The target was the SSB domain of single-stranded DNA-binding protein from Fusobacterium nucleatum subsp. nucleatum.

Target sequence: MNLVVLNGRLTRDPELKFGQSGKAYSRFSIAVDRPFQSSSDKNSQTADFINCVAFGKTAEFIGEYFRKGRKILLNGRLQMSQYESEGKKITTYVVIADSVEFGE

Starting minibinder sequence: QREELEEARKAFLKAFGELNKQMAEIEERAEEEIKNGGDPEEVLEKAEEEEDEPWDNFGEPAENYGEKMEEADSS

Modelled complex:
């Protein structure tokens, strides 16, 4: 089972594009607040930033109704990606959003 | 159908890795330009324009993978 459920808010306006077939895809990032923060380093970062991609009608819905700062509730799947930089492999993750809703 | 989905997934993940690499390079150059006295508004606008090509190159693998996932989920 590969299931991720996130409640957060968009860090910027989502990017929405249509491929040559007309199929939509969207790239966006959400900030998810951390439930606990160390007292010794509490000012550097209070949220986790999660890269997300959506496809099809989900992507269109996001592009039409969501903007920077808007709360979003999503469920999706976690995928890993790797690339090389300066001879080192860098690992990144993306959440493929399967369903989204307005957050509170 | 499973072979097509797995091929599309591999292409998407490779394309996403390339997108992240190119975005990181553009953002690093923009950060250096601002650090060296560049006008932040002008530098960031230029960076957004440079990001168009990597984003466009990501589109076909992303579109294809999205289609294959929907086909597999609906069967």
């Amino acid at each position: 089972m590969n299931l991720v459920v996130l409640n957060g808010r968009l860090t910027r306006d989502p990017e929405l594009k249509f491929g040559q077939s007309g199929k939509a895809y969207s790239r966006f990032s959400i900030a998810v607040d951390r439930p606990f923060q160390s007292s010794s380093d509490k000012n550097s970062q209070t949220a986790d930033f999660i890269n997300c991609v959506a496809f099809g009608k989900t992507a269109e819905f996001i592009g039409e109704y969501f903007r920077k700062g808007r709360k979003i509730l999503l469920n999706g799947r976690l995928q890993m990606s790797q690339y090389e930089s300066e001879g080192k492999k860098i690992t990144t993750y993306v959440v493929i959003a399967d369903s989204v809703e307005f957050g509170e | 159908q499973r072979e097509e989905l797995e091929e599309a997934r591999k292409a998407f993940l490779k394309a996403f890795g390339e997108l992240n690499k190119q975005m990181a390079e553009i953002e690093e150059r923009a950060e250096e330009e601002i650090k060296n006295g560049g006008d932040p508004e002008e530098v960031l606008e230029k960076a957004e324009e440079e990001e168009d090509e990597p984003w466009d190159n990501f589109g076909e693998p992303a579109e294809n993978y999205g289609e294959k996932m929907e086909e597999a989920d609906s069967s």

All structures and outcomes here were predicted computationally, and none was tested by experiment.

## Design 1: K10I+G59E

The swaps replaced Lys10 in the binder's helix 1 and Gly59 in helix 2. The starting design had no reliable placement on the target, so neither had assignable contacts. The pair was predicted to be neutral. Placement stayed uncertain, and the start remained the current lead.

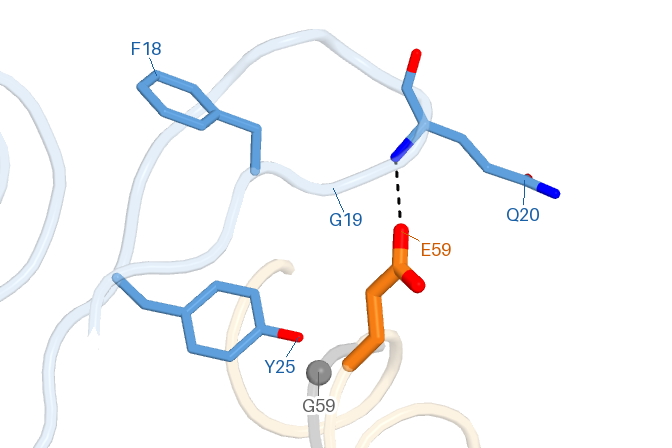
G59E near target Phe18, Gly19, Gln20 and Tyr25, with the old residue gray, the new one orange and target residues blue. The close-ups each come from a single predicted structure, whose polar contacts are dashed; the text follows the consensus of the predictions, so the two can differ.

## Design 2: F16N+A62V+E63D

Binder Phe16 in helix 1 changed along with Ala62 and Glu63 in helix 2, all without known partners. This design scored below the start. With no dependable pose, contacts could not explain the loss.

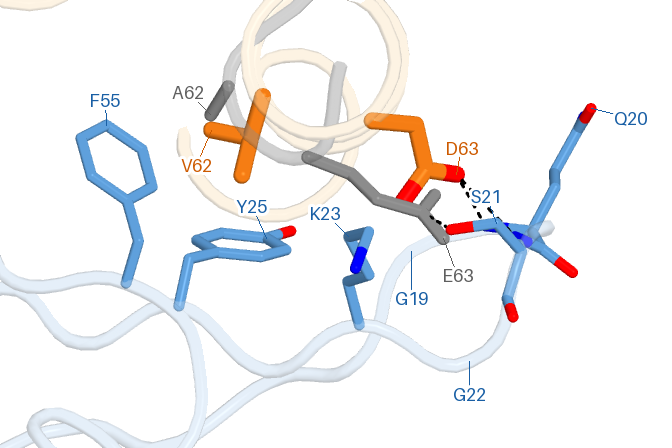
E63D and A62V near target Gln20, Ser21, Lys23 and Tyr25.

## Design 3: F12R+E48Y+E70Y

In the still unplaced binder, Phe12 of helix 1 became arginine, and Glu48 and Glu70 of helix 2 became tyrosines. The calculation disfavored the combination. Docking remained unresolved, as did the cause.

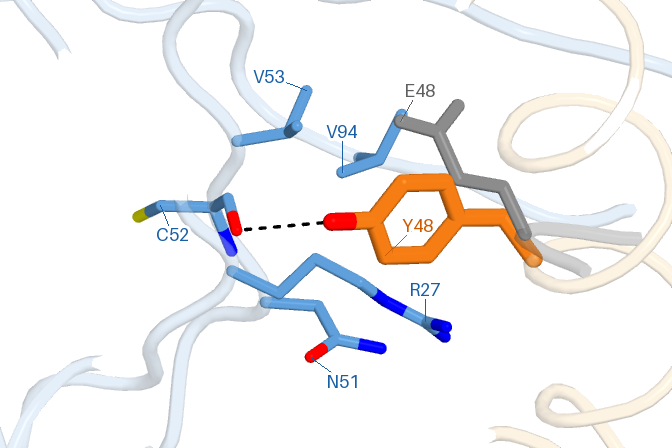
E48Y near target Arg27, Asn51 and Val53, with the old binder laid onto the new pose.

## Design 4: G17T+G59Y+D73W

Larger side chains replaced binder Gly17 in helix 1 and Gly59 and Asp73 in helix 2, none with defined contacts. The predicted effect was negligible. No trustworthy pose emerged, and the start was kept.

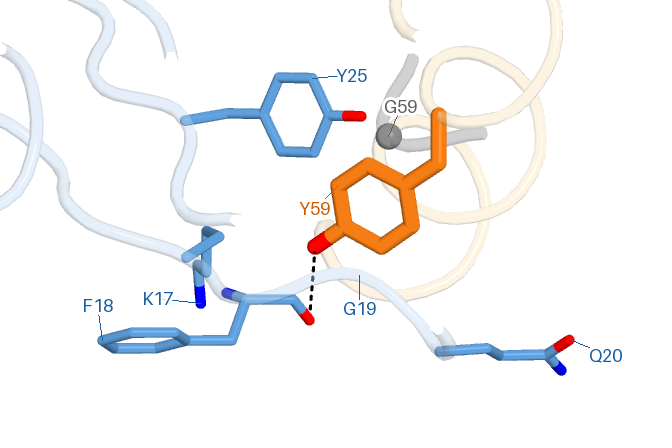
G59Y near target Lys17, Phe18 and Tyr25.

## Design 5: G17W

Binder Gly17, its partners still unknown, became tryptophan. The result was a large predicted gain, and this design became the current lead. The binder now had a defined pose, with Trp17 against target Ile90 and Thr92. The broad ring probably anchored helix 1 by covering strand surface that glycine could not.

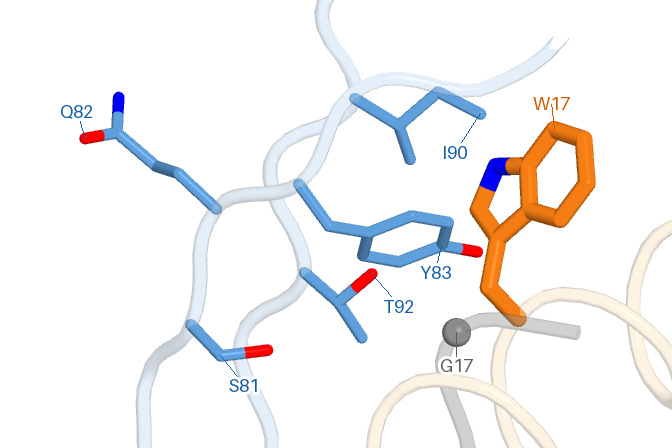
G17W near target Tyr83, Ile90 and Thr92.

## Design 6: K14R+W17H

In helix 1, Lys14 had rested on target Tyr83, and Trp17 on target Ile90 and Thr92. The swaps were predicted to improve binding, and both entered the current lead. Arg14 and His17 kept the same partners. A smaller ring apparently sufficed, and arginine's flat guanidinium may suit tyrosine, but neither swap was isolated.

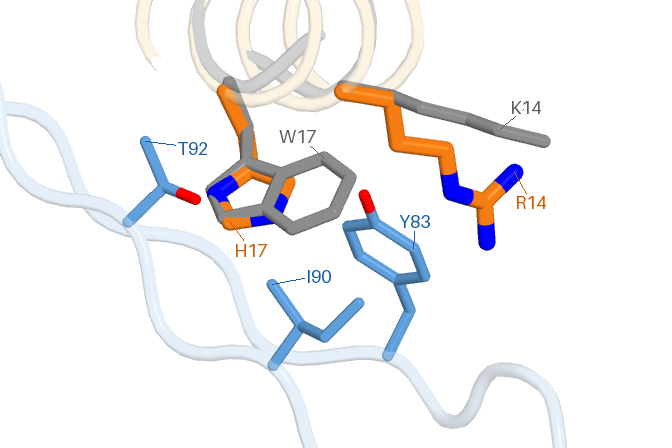
W17H and K14R with target Tyr83, Ile90 and Thr92.

## Design 7: M23V

Met23 in helix 1 had grazed target Glu15 and Arg27. Valine scored below the current lead. It retained only a faint contact with Arg27, while binder Glu51 came close to target Glu15. That repulsion may have contributed, as may valine's low helix propensity.

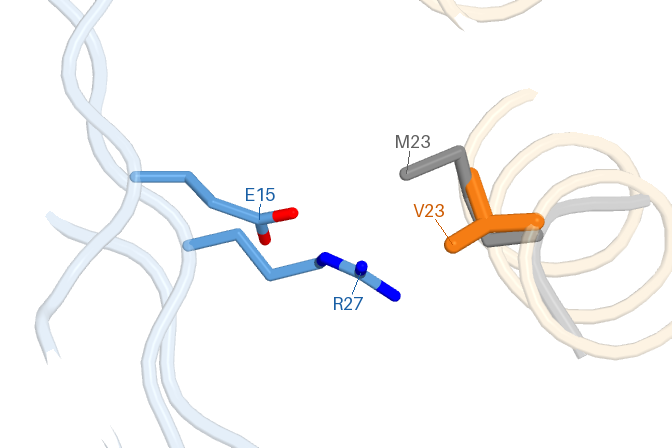
M23V with target Glu15 and Arg27.

## Design 8: G66F

Gly66 in helix 2 had lain just within reach of target Phe55. The swap was predicted to be strongly deleterious. Phe66 pressed against target Lys23, Phe55 and Gly56. Despite further new contacts, binder Tyr65 lost its hydrogen bond to target Gln79, and binder Met69 left target Arg77. The ring probably disturbed how the helix sat.

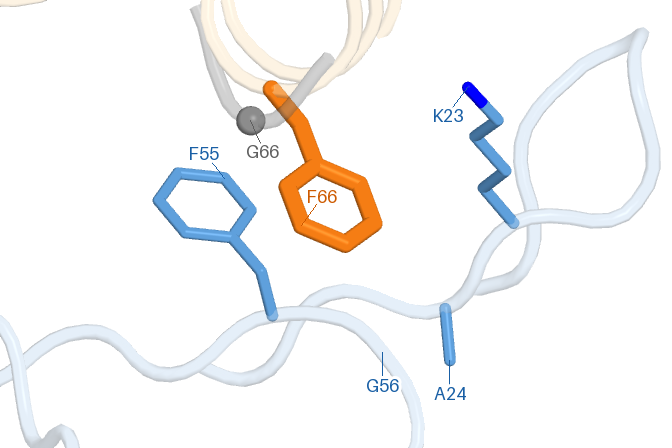
G66F with target Lys23, Phe55 and Gly56.

## Design 9: G59D+G66N

Binder Gly59 and Gly66 had brushed target Tyr25 and Phe55, respectively. Replacing both gave a predicted loss. Asp59 formed salt bridges with target Lys17 and Arg27, and Asn66 hydrogen-bonded to the target backbone at Lys23 and Ala24. However, the pose shifted and binder Phe16 and Asn20 lost hold of Arg27, perhaps outweighing those additions.

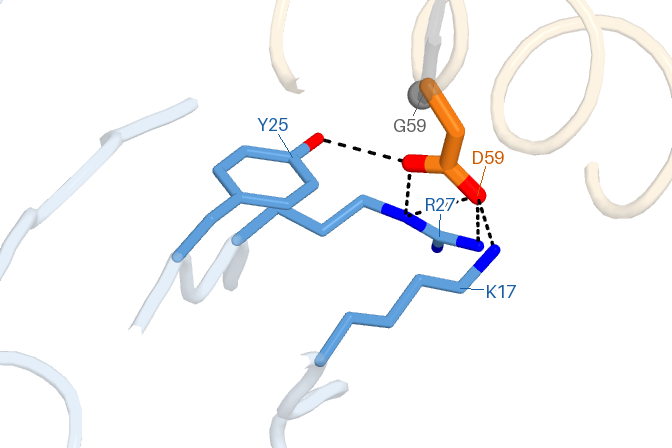
G59D with target Lys17, Tyr25 and Arg27, the old binder laid onto the new pose.

## Design 10: E63D+D73E

Binder Glu63 had touched target Gly19 and hydrogen-bonded to the side chain and backbone of target Ser21. Binder Asp73 had paired with target Arg77. The calculation strongly disfavored this design. Glu73 kept the salt bridge, but Asp63 lost the Gly19 contact and the backbone bond, suggesting it was too short. Either swap could have contributed.

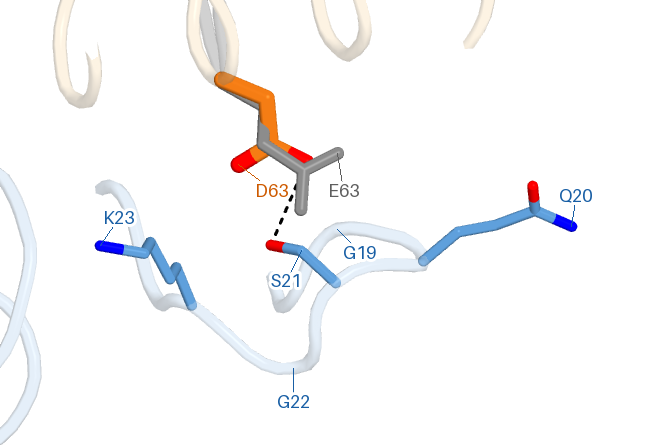
E63D with target Gly19, Gln20 and Ser21.

## Design 11: E18Y+D73E

Glu18 in helix 1 had skimmed target Tyr83, while binder Asp73 had bridged to target Arg77. The pair scored far below the current lead. Tyr18 hydrogen-bonded to target Ser85 and the bridge survived, but binder His17, Tyr65 and Met69 lost packing on target Thr92, Phe55 and Arg77, respectively. That loosening may explain the result.

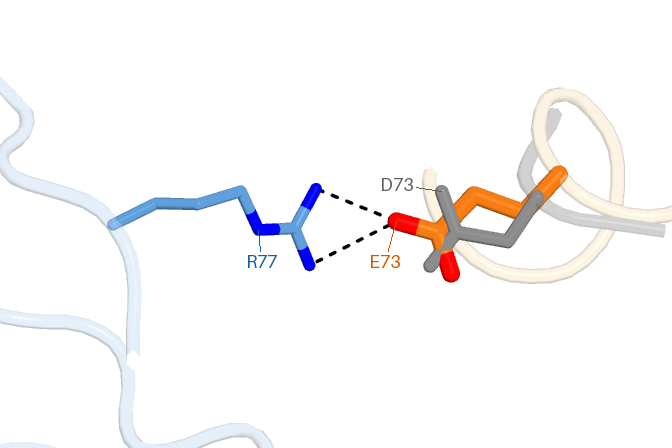
D73E with target Arg77.

## Design 12: H17Q+A62V+E67Q

Binder His17 had covered target Ile90 and Thr92, Ala62 had sat against target Tyr25, and Glu67 had lightly touched target Ser21 and Lys23. A large predicted loss followed, and the binder could no longer be placed reliably. Removing the ring at 17 or crowding position 62 were plausible causes.

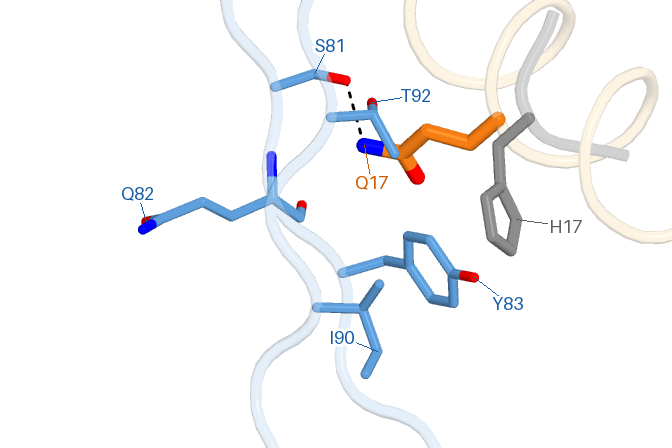
H17Q near target Tyr83, Ile90 and Thr92.

## Design 13: G66W+D73E

Binder Gly66 had made marginal contact with target Phe55, and Asp73 a salt bridge with target Arg77. These swaps were predicted to impair binding. Trp66 lay against target Lys23 and Phe55 and the bridge held, but binder Ala62 left target Tyr25, and binder Glu63 lost its bond to the target Ser21 backbone. Bulk at 66 may again have displaced the helix.

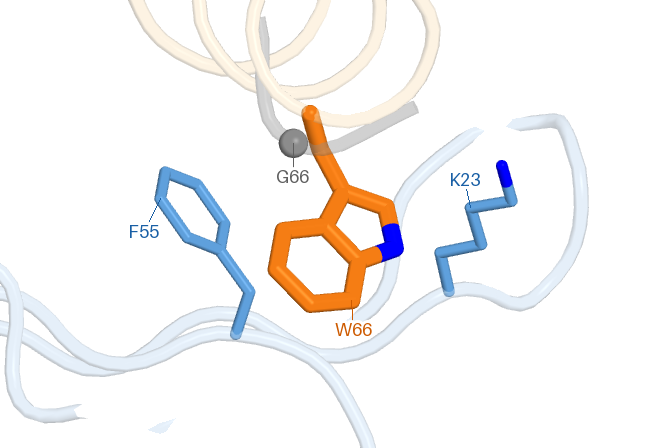
G66W with target Lys23 and Phe55.

## Design 14: E53R+G59D+Y65F

In helix 2, Glu53 had lacked a stable partner, Gly59 had grazed target Tyr25, and Tyr65 had engaged target Phe55 and Gln79. The combination was disfavored by the calculation. Arg53 stayed free, and Asp59 hydrogen-bonded to Tyr25. Phe65 still met Phe55 but lacked the hydroxyl to bond with Gln79, one possible cost among three swaps.

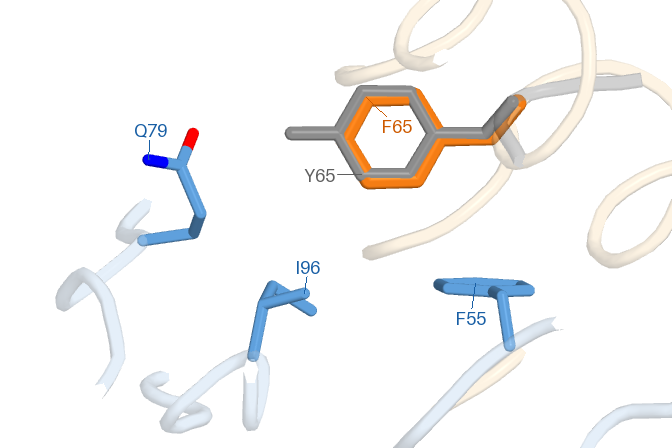
Y65F with target Phe55, Gln79 and Ile96.

## Design 15: E63S

Binder Glu63, which had held target Gly19 and Ser21, was changed alone. Serine was predicted to impair binding severely, and left no credible pose. It probably lacked the reach and the carboxylate needed to grip this loop.

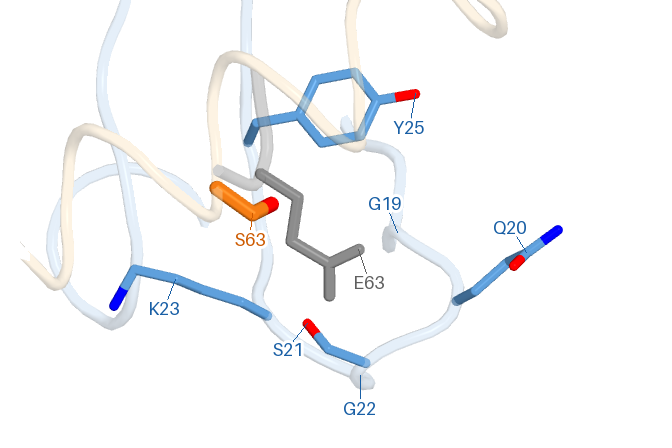
E63S near target Gly19, Gln20 and Ser21.

## Design 16: E63R

Arginine replaced the same glutamate facing target Gly19 and Ser21. It scored far below the current lead, and placement became uncertain. Length alone thus seemed insufficient: arginine's side chain cannot accept hydrogen bonds as glutamate does, and nearby target Lys23 might repel it.

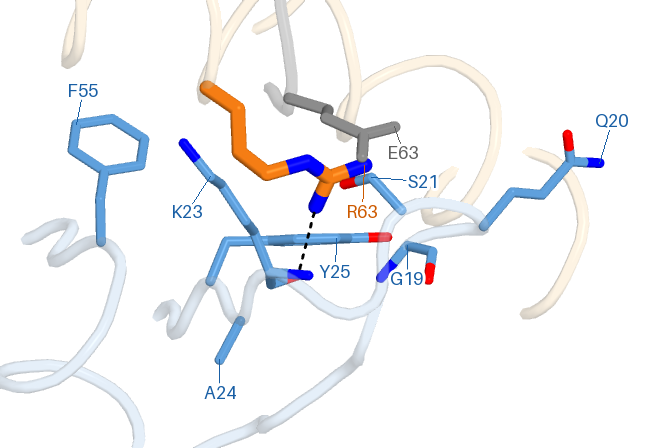
E63R near target Gly19, Ser21 and Lys23.

## Design 17: M23L+L44R+E67D

Binder Met23 had brushed target Glu15 and Arg27, Leu44 in helix 2 had made no lasting contact, and Glu67 had skimmed target Ser21 and Lys23. The set was predicted to be beneficial and became the current lead. Leu23 kept the light contacts, Arg44 stayed free, and Asp67 gained a salt bridge with Lys23, although binder Phe12 left target Val94. The bridge was a plausible reason, but no swap was tested alone.

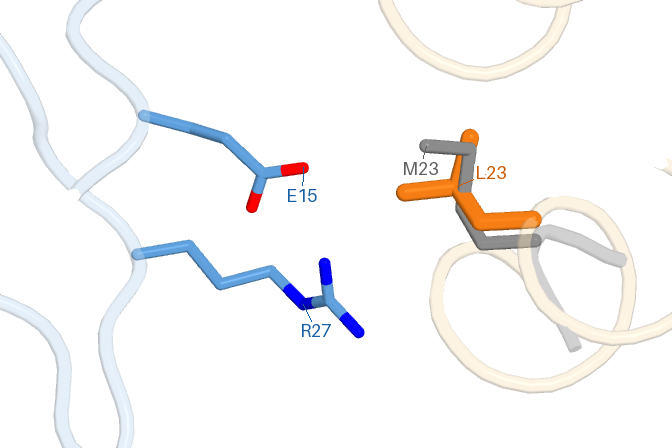
M23L with target Glu15 and Arg27.

## Best design

Design 17 was the best overall. It carried K14R+G17H+M23L+L44R+E67D, scored far above the start and had a confidently predicted interface.

Final sequence: QREELEEARKAFLRAFHELNKQLAEIEERAEEEIKNGGDPEEVREKAEEEEDEPWDNFGEPAENYGDKMEEADSS

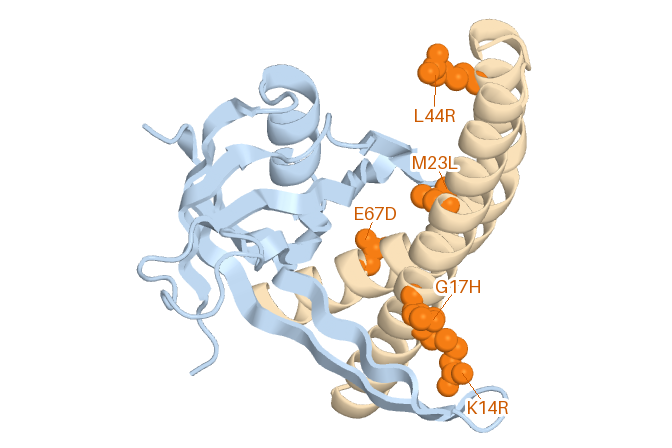
The final complex, with the target pale blue, the binder pale orange and side chains that differ from the start as orange spheres.

## What the predictions favored

The clearest preferences were at two binder positions. Position 17 favored a ring, histidine or tryptophan, over target Ile90 and Thr92. Position 63 favored glutamate, hydrogen-bonded to the target loop at Gln20 and Ser21.

In the modelled core, binder Phe12, Phe16, Tyr65 and Met69 covered target Val53, Phe55, Val94 and Ile96, while binder Trp55, Phe58 and Ala62 met target Tyr25, and binder Arg14 lay on target Tyr83. Acidic binder residues paired with the target's basic ones: Glu27 with Arg12, Asp67 and Glu70 with Lys23, and Asp73 with Arg77. These roles were not tested singly.

The predictions argued against serine or arginine at 63, valine at 23 and enlarging Gly66. Designs containing G59D, A62V, E63D, Y65F or D73E also fell behind, though these swaps appeared only in combinations. Added contacts were often disfavored when established ones were lost with them.